The starting design is a 91-residue helical minibinder, modelled with its first and third helices lying against a tetratricopeptide repeat protein from Clostridium. The structures and every reported effect on binding come from computation, not experiment.

Target: MKNIDKALNINPNYGYGRFNKALAYELYGHYDEALSWYDKALEVEKYVWSYYGKASIYGRRGDVANTVKYLKIAIDMQESVKEEAKKEKDFDNVRNSKEFMELVK

Starting design: SPSSTRAQPIDDLARLLVEFGLIEEVPPPSLSPSEKVEWLKEALRRHFEEHGEGEEGVSPEEAPRILARGVFYLTEALAAEEAAAAERRRQ

Predicted complex (target, then binder):
């Protein structure tokens, strides 16, 4: 138990512990907490999969504007994210929007 | 104890998943890192299958994809460190 908290305190430079916390909350279905922890991870490291994680949560909600905002950042960092986004079911609620289709074409 | 070098990054993720109740135990220590990743994917799949269909949250198919993002992080960081170390040795 305490080793996980200690690891977070020891290795903040990679954002690893914060990013993993966001993943755990997302897996747990607590999406607001996951978004908060993705933001905390982004405070210490601009990481492509933190932006993508935020985009996927907003995609679940059908929030086109925020989905495109964060997905564009991730795609600009790493082009291969386009292919992941095409397959991601979390984007099904935004997939047919003009903005999303233009972004992943 | 002070910072120990025996913990591997994948083991830290596994312990966090136990803390959240998403898996019951960490992978056996004898497994290689890649075997631990597969062990975790299967444990997560089982967990979400037990939650039943139609519930809010992630599906059994979705959970391994979310976990893979954490694996990408660790794999990319490790590869970058190994490449840098190899370059220094050659100099």
């Amino acid at each position: 138990m305490k080793n996980i908290d200690k690891a977070l305190n020891i290795n903040p430079n990679y954002g690893y512990g914060r990013f993993n916390k966001a993943l755990a909350y997302e897996l747990y279905g607590h999406y607001d907490e996951a978004l908060s922890w993705y933001d905390k991870a982004l405070e210490v490291e601009k990481y492509v999969w933190s932006y993508y994680g935020k985009a996927s949560i907003y995609g679940r909600r059908g929030d086109v504007a925020n989905t495109v905002k964060y997905l564009k950042i991730a795609i600009d960092m790493q082009e291969s994210v386009k292919e992941e986004a095409k397959k991601e079911k979390d984007f099904d609620n935004v997939r047919n929007s003009k903005e999303f289709m233009e972004l992943v074409k | 104890s002070p910072s120990s070098t025996r913990a591997q990054p994948i083991d830290d993720l596994a312990r966090l998943l136990v803390e959240f109740g998403l898996i019951e135990e960490v992978p056996p220590p004898s497994l290689s890192p890649s075997e631990k990743v597969e062990w975790l994917k299967e444990a997560l799949r089982r967990h979400f299958e037990e939650h039943g269909e139609g519930e809010e949250g992630v599906s059994p198919e979705e959970a391994p994809r979310i976990l893979a993002r954490g694996v990408f992080y660790l794999t990319e960081a490790l590869a970058a460190e190994e490449a840098a170390a190899a370059e220094r040795r050659r100099q």

On the binder's first helix, Pro9, Leu13, Leu16 and Phe20 follow the target from Tyr16 to Tyr28. Binder Leu22, Val58 and Ile66 gather around target Leu27. On the third helix, Glu62, Arg65 and Arg69 form salt bridges with target Arg60, Glu88 and Glu26 respectively, while Phe72 and Tyr73 meet a largely aromatic patch. This design is the running best until another outranks it, and each new design is made from the running best.

The first design, Phe20Arg, ranks far lower. The binder's phenylalanine rests on target Ala24, Tyr25 and Tyr28, and with arginine there the binder can no longer be placed reliably. A flexible, charged side chain is probably a poor substitute for a ring on this mostly nonpolar surface.

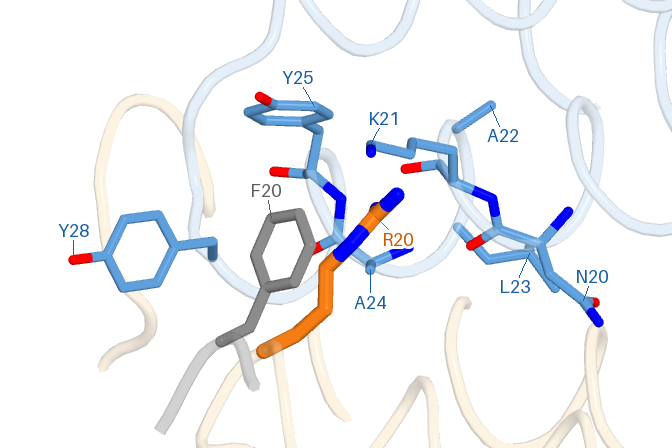
Phe20Arg is overlaid on the earlier pose, with the old side chain in gray, the new one in orange, and target residues including Ala24, Tyr25 and Tyr28 in blue. The close-ups each come from a single predicted structure, whose polar contacts are dashed; some don't hold up in repeat predictions, and the text doesn't count them.

Glu62Phe with Arg69Glu also ranks far lower, and its pose is uncertain. Both original residues form salt bridges, and Arg69 also lies against target Phe19, Leu23, Trp49 and Tyr52. A glutamate there could repel target Glu26, though either mutation may be responsible.

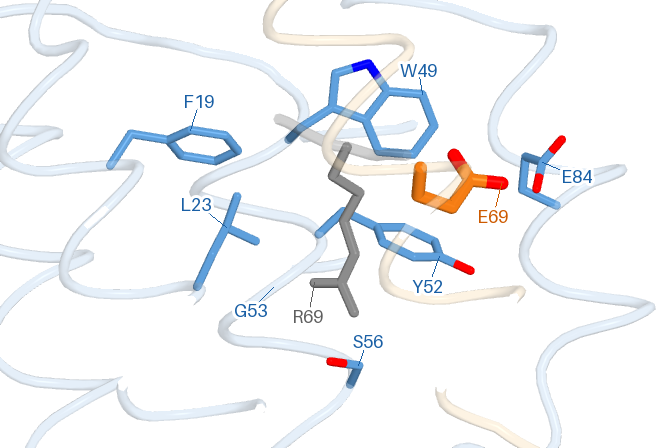
Arg69Glu is overlaid on the earlier pose near target Phe19, Leu23, Trp49 and Tyr52.

With Phe20Tyr, the design ranks lower and has no dependable pose. The ring survives, so aromatic character alone seems insufficient. The added hydroxyl may be hard to accommodate beside target Ala24, Tyr25 and Tyr28.

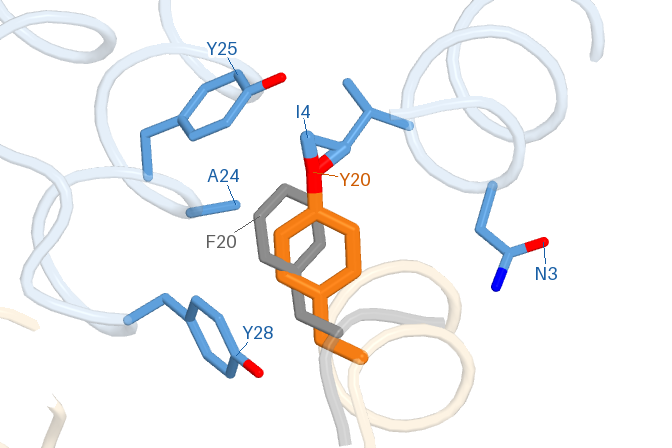
Phe20Tyr is shown with target Ile4, Ala24, Tyr25 and Tyr28.

Combining Phe20Ile and Gly57Gln gives a lower rank, again with an unresolved placement. Isoleucine is nonpolar but lacks phenylalanine's flat face. Gly57, in a binder loop, only grazes target Tyr31 and Arg60, yet replacing it could restrict the backbone. The two effects cannot be separated.

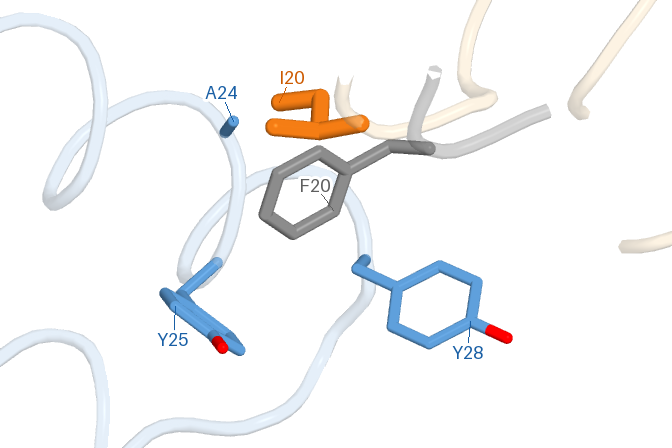
Phe20Ile is overlaid on the earlier pose beside target Ala24, Tyr25 and Tyr28.

Asp12Asn with Glu62Asp ranks higher, and both mutations carry forward. On the first helix, Asp12 has no lasting contact, whereas neutral Asn12 leans on target Tyr16 and hydrogen bonds to Asn20. The shorter Asp62 gives up the salt bridge to target Arg60 but escapes the like charge of Glu88, while staying near Asp90. The binder also shifts, gaining backbone hydrogen bonds from Ala7 and Pro9 to target Tyr16 and Asn20. Any of these changes could contribute.

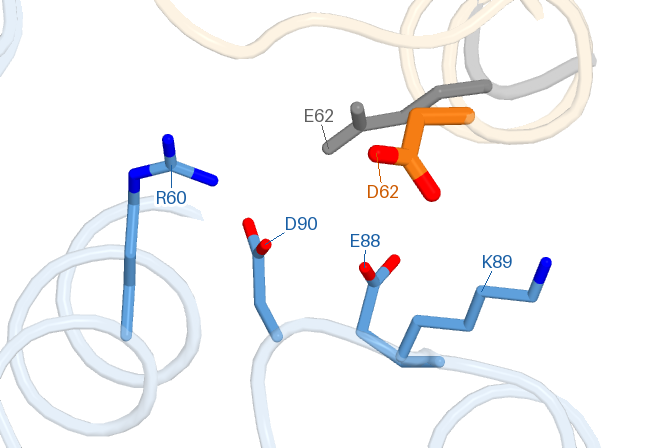
Glu62Asp is shown with target Arg60, Glu88, Lys89 and Asp90.

The design carrying Leu17Met and Gly57Ala ranks far lower than this new running best and yields no trustworthy pose. Leu17, on the first helix, sits against target Ala24, where a longer, floppier methionine may fit poorly. Gly57 has little contact to lose, but the loop may need its flexibility.

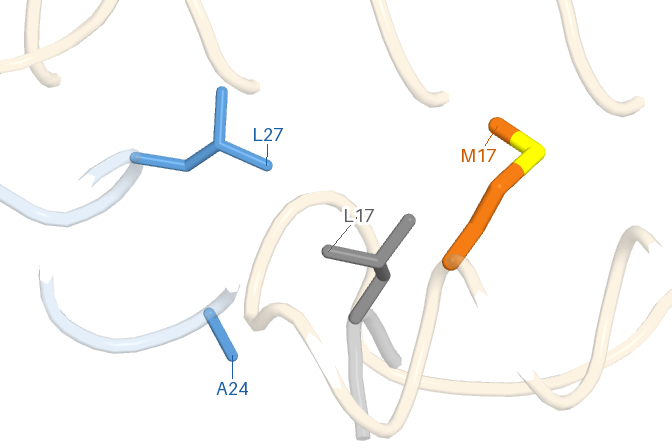
Leu17Met is overlaid on the earlier pose next to target Ala24 and Leu27.

Glu56Ala plus Arg69Leu ranks far lower too, with the placement in doubt. Loop residue Glu56 only brushes target Gly29 and Tyr31, while Arg69 now pairs with target Glu26 and Glu88. Leucine can form neither salt bridge, making it the likelier cause, although it is not tested alone.

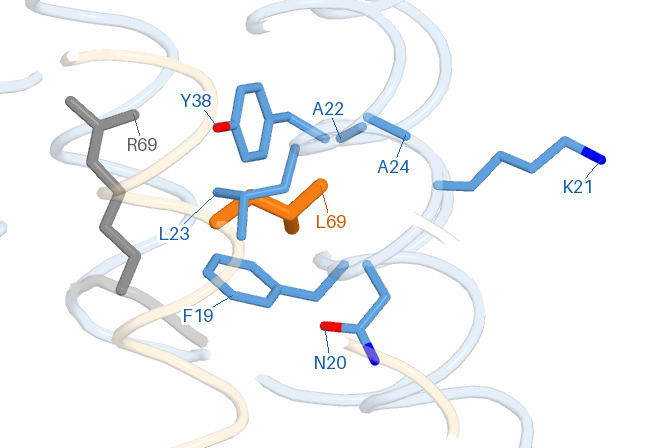
Arg69Leu is overlaid on the earlier pose near target Phe19, Leu23 and Tyr38.

With Leu16Ile and Tyr73Phe, the design ranks higher and becomes the running best. Ile16 keeps leucine's contacts with target Asn20 and Lys21. Position 73 changes more: without its hydroxyl, it loses hydrogen bonds to target Glu45 and the Tyr16 backbone, and the ring moves onto Trp49 and Tyr52, keeping a backbone hydrogen bond to Tyr47. As the pose shifts, binder Glu76 gains a hydrogen bond to target Gln78. The new aromatic packing is a plausible explanation, but Ile16 may share the credit.

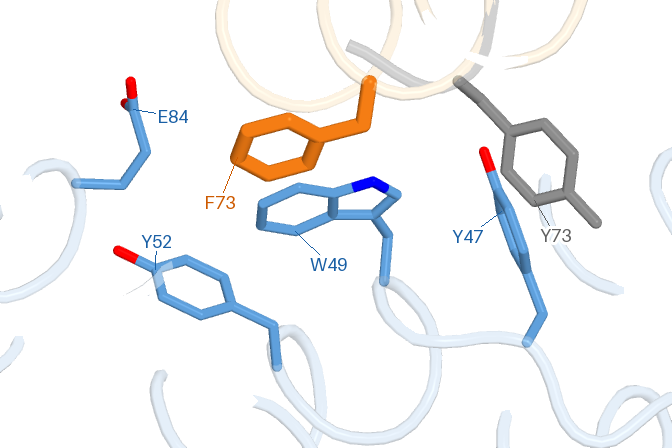
Tyr73Phe is shown with target Tyr47, Trp49 and Tyr52, the old binder overlaid on the new pose.

Pro9Val ranks lower. Near the start of the first helix, proline rests on target Tyr16 and makes a backbone hydrogen bond to Asn20, and valine holds neither contact. Binder Asn12 loses its hydrogen bond to Asn20 and Leu13 its packing there, suggesting that proline helps seat this stretch. New loop contacts elsewhere apparently do not compensate.

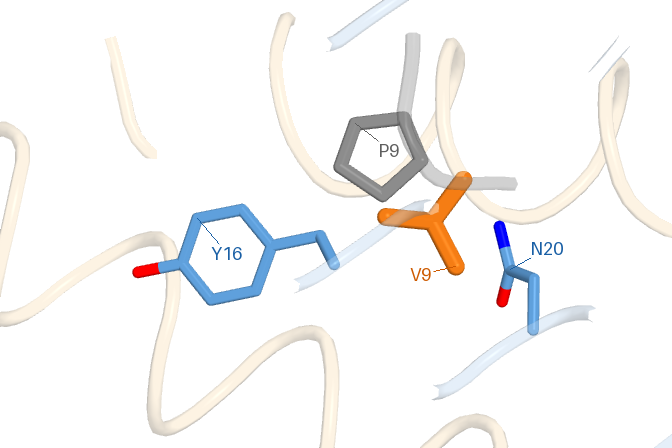
Pro9Val is shown beside target Tyr16 and Asn20.

Together, Leu17Val and Ala63Phe rank far lower, leaving the pose unsettled. Valine may be too short to reach target Ala24 as leucine does. On the third helix, Ala63 just skims target Leu27, and a bulky ring could crowd that spot.

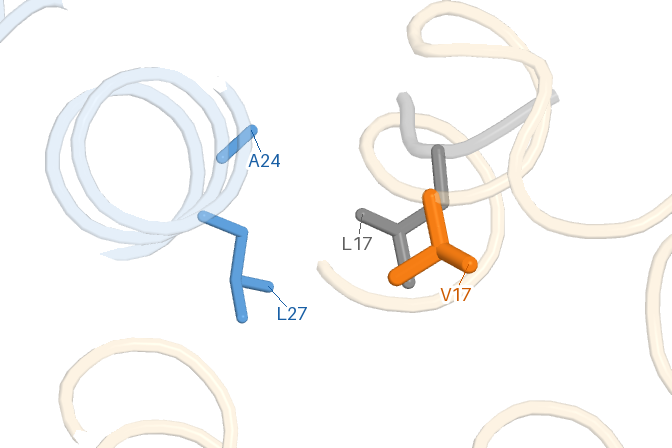
Leu17Val is overlaid on the earlier pose with target Ala24 and Leu27.

Arg69Tyr, on its own, ranks far lower and gives no reliable placement. In the running best, this arginine touches target Tyr52 and bridges to Glu26, Glu88 and Asp90. Tyrosine could offer packing but no countercharge, which suggests that this acidic cluster calls for a long, positive side chain.

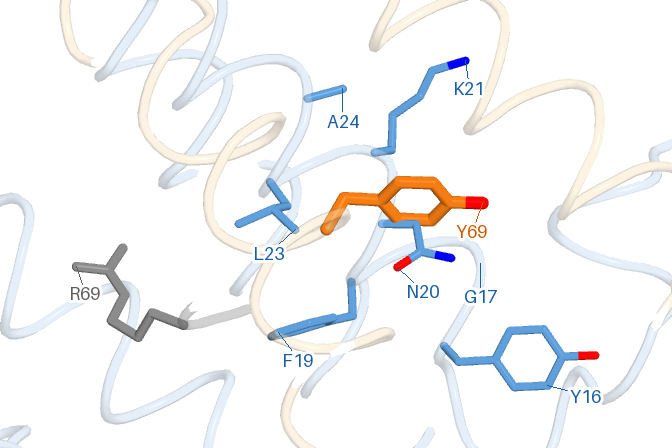
Arg69Tyr is overlaid on the earlier pose near target Phe19, Asn20 and Leu23.

Pairing Leu44Val with Phe73Tyr produces a design that ranks far lower. The restored tyrosine leaves target Trp49 and Tyr52 for Tyr16, Phe19 and Tyr47, consistent with phenylalanine occupying the more favorable site. However, shortening Leu44 on the second helix removes a faint contact with target Leu27 and might also disturb the binder's own packing.

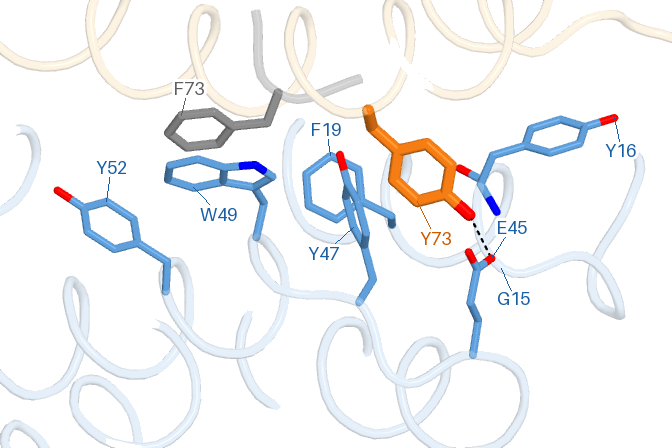
Phe73Tyr is shown among target Tyr16, Phe19, Tyr47, Trp49 and Tyr52.

Ala77Leu ranks higher and is kept. Alanine at this third-helix position already touches target Tyr47. Leucine retains that contact and adds a backbone hydrogen bond to the same residue, and its larger nonpolar side chain probably covers more of the ring.

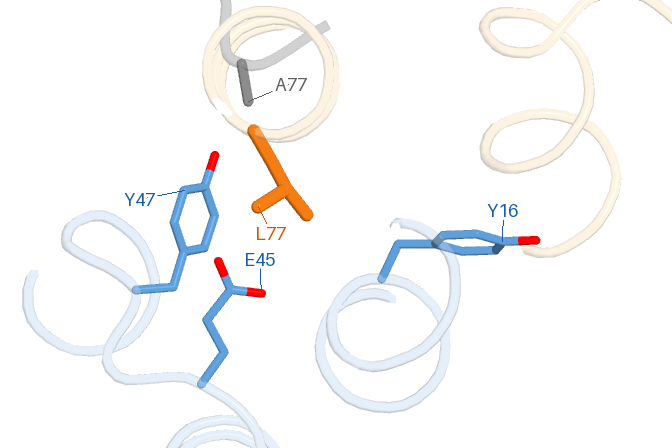
Ala77Leu is shown with target Tyr16, Glu45 and Tyr47.

The Val58Ser design ranks lower. Valine in this binder loop nestles against target Leu27, whereas serine only grazes it and its neighbors. The likely cost is the lost hydrophobic contact.

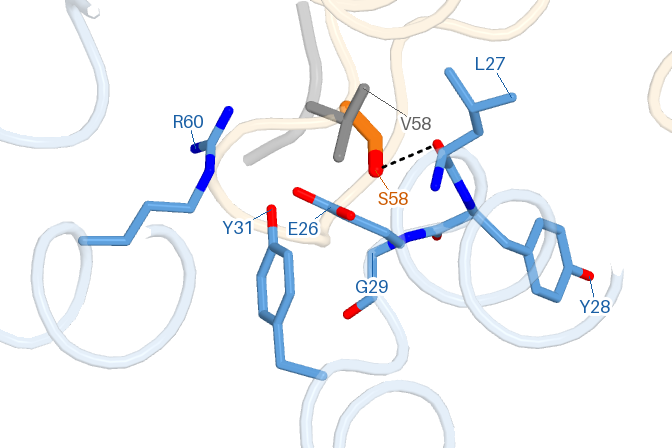
Val58Ser is shown near target Glu26, Leu27, Gly29 and Tyr31.

Phe48Tyr ranks higher and joins the running best. The second-helix phenylalanine scarcely reaches target Leu27, but tyrosine hydrogen bonds to its backbone, so this added hydroxyl seems to have a ready partner. Other contacts appear too: binder Ile16 with target Ala24, binder Leu67 with Leu27, and a backbone hydrogen bond from binder Gly57 to target Arg60.

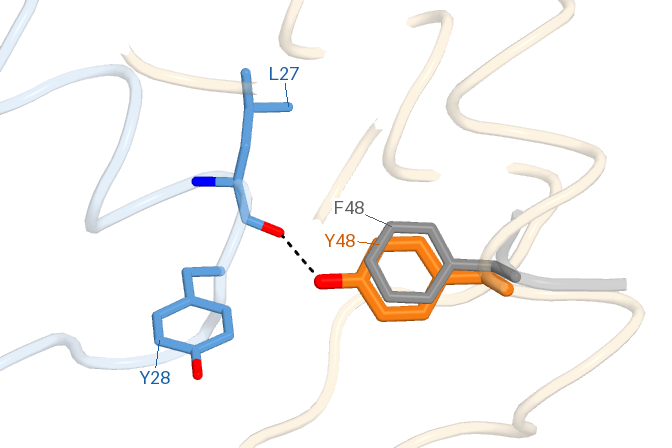
Phe48Tyr is shown beside target Leu27 and Tyr28.

Tried on this new background, Val58Ser again ranks lower. Valine now touches the target only lightly, and serine even gains a hydrogen bond to the backbone of target Gly29, so the contacts do not explain the result. Valine may help shape the binder's loop in both designs.

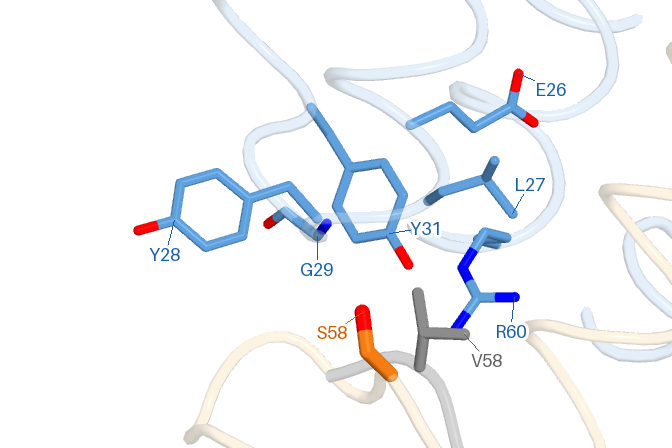
Val58Ser is shown with target Leu27, Gly29, Tyr31 and Arg60.

Leu78Val leaves the rank essentially unchanged, and Leu78 stays. Either side chain at this third-helix position merely brushes target Tyr16, so little appears to be at stake.

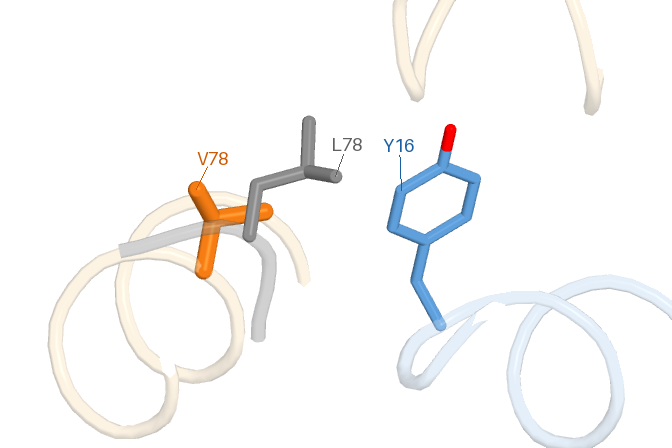
Leu78Val is shown next to target Tyr16.

Thr5Pro ranks about level with the running best and is not kept. In this loop near the binder's N-terminus, neither residue holds a contact with the target.

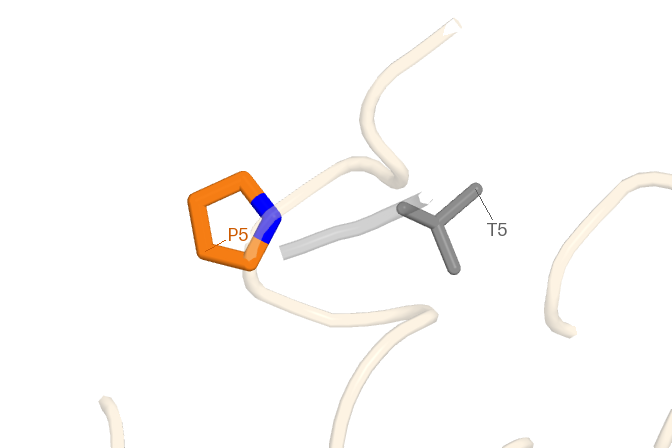
Thr5Pro is shown with the old binder overlaid on the new pose and no target residue close enough to draw.

With Thr75Leu, the design ranks lower. Neither residue at this third-helix position engages the target, yet binder Ile16 loses target Ala24 and binder Leu67 loses target Leu27. The effect seems indirect, perhaps through the way the binder's helices fit together.

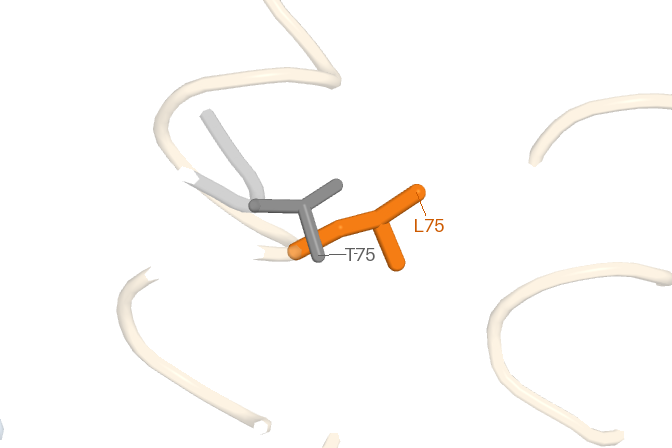
Thr75Leu is shown with no target residue close enough to draw.

The best design overall ranks far higher than the start and has a confidently predicted interface. It carries Asp12Asn, Leu16Ile, Phe48Tyr, Glu62Asp, Tyr73Phe and Ala77Leu.

Final design: SPSSTRAQPIDNLARILVEFGLIEEVPPPSLSPSEKVEWLKEALRRHYEEHGEGEEGVSPEDAPRILARGVFFLTELLAAEEAAAAERRRQ

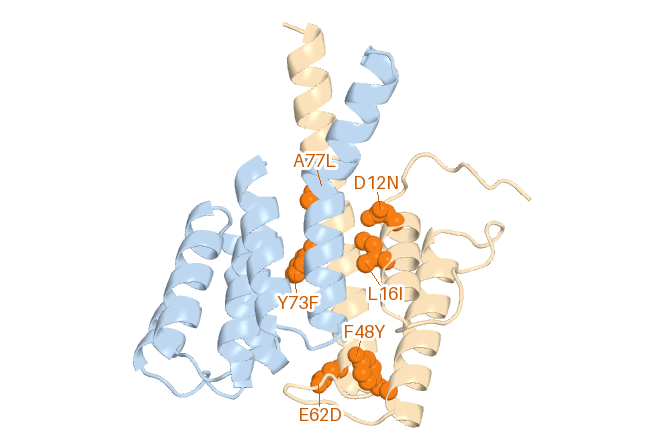
The final complex has the target in pale blue and the binder in pale orange, with side chains that differ from the start as orange spheres.

For this target, the predictions favor a broad nonpolar face with a few well-placed polar groups. On the binder's first helix, that means Pro9 and Asn12 at target Tyr16 and Asn20, aliphatic residues at 13, 16 and 17, and phenylalanine at 20 against target Ala24, Tyr25 and Tyr28. Target Leu27 is best surrounded by nonpolar side chains, here binder Leu22, Leu44, Ile66 and Leu67, with Tyr48 hydrogen bonding to its backbone. On the third helix, the favored pattern is arginine at 69 for target Glu26, Glu88 and Asp90, aspartate at 62 near target Arg60, phenylalanine at 73 against target Trp49 and Tyr52, and leucine at 77 on target Tyr47. The choices at 12, 16, 62 and 73 rest on paired mutations only.

The predictions argue against removing the positive charge at binder position 69, adding a charge or hydroxyl at 20, and placing valine at 9, serine at 58 or leucine at 75. Replacing Leu17 or Gly57, or restoring the hydroxyl at 73, also looks risky, though none is tested alone. A new hydrogen bond is not enough by itself to improve predicted binding, and even residues with little target contact deserve care.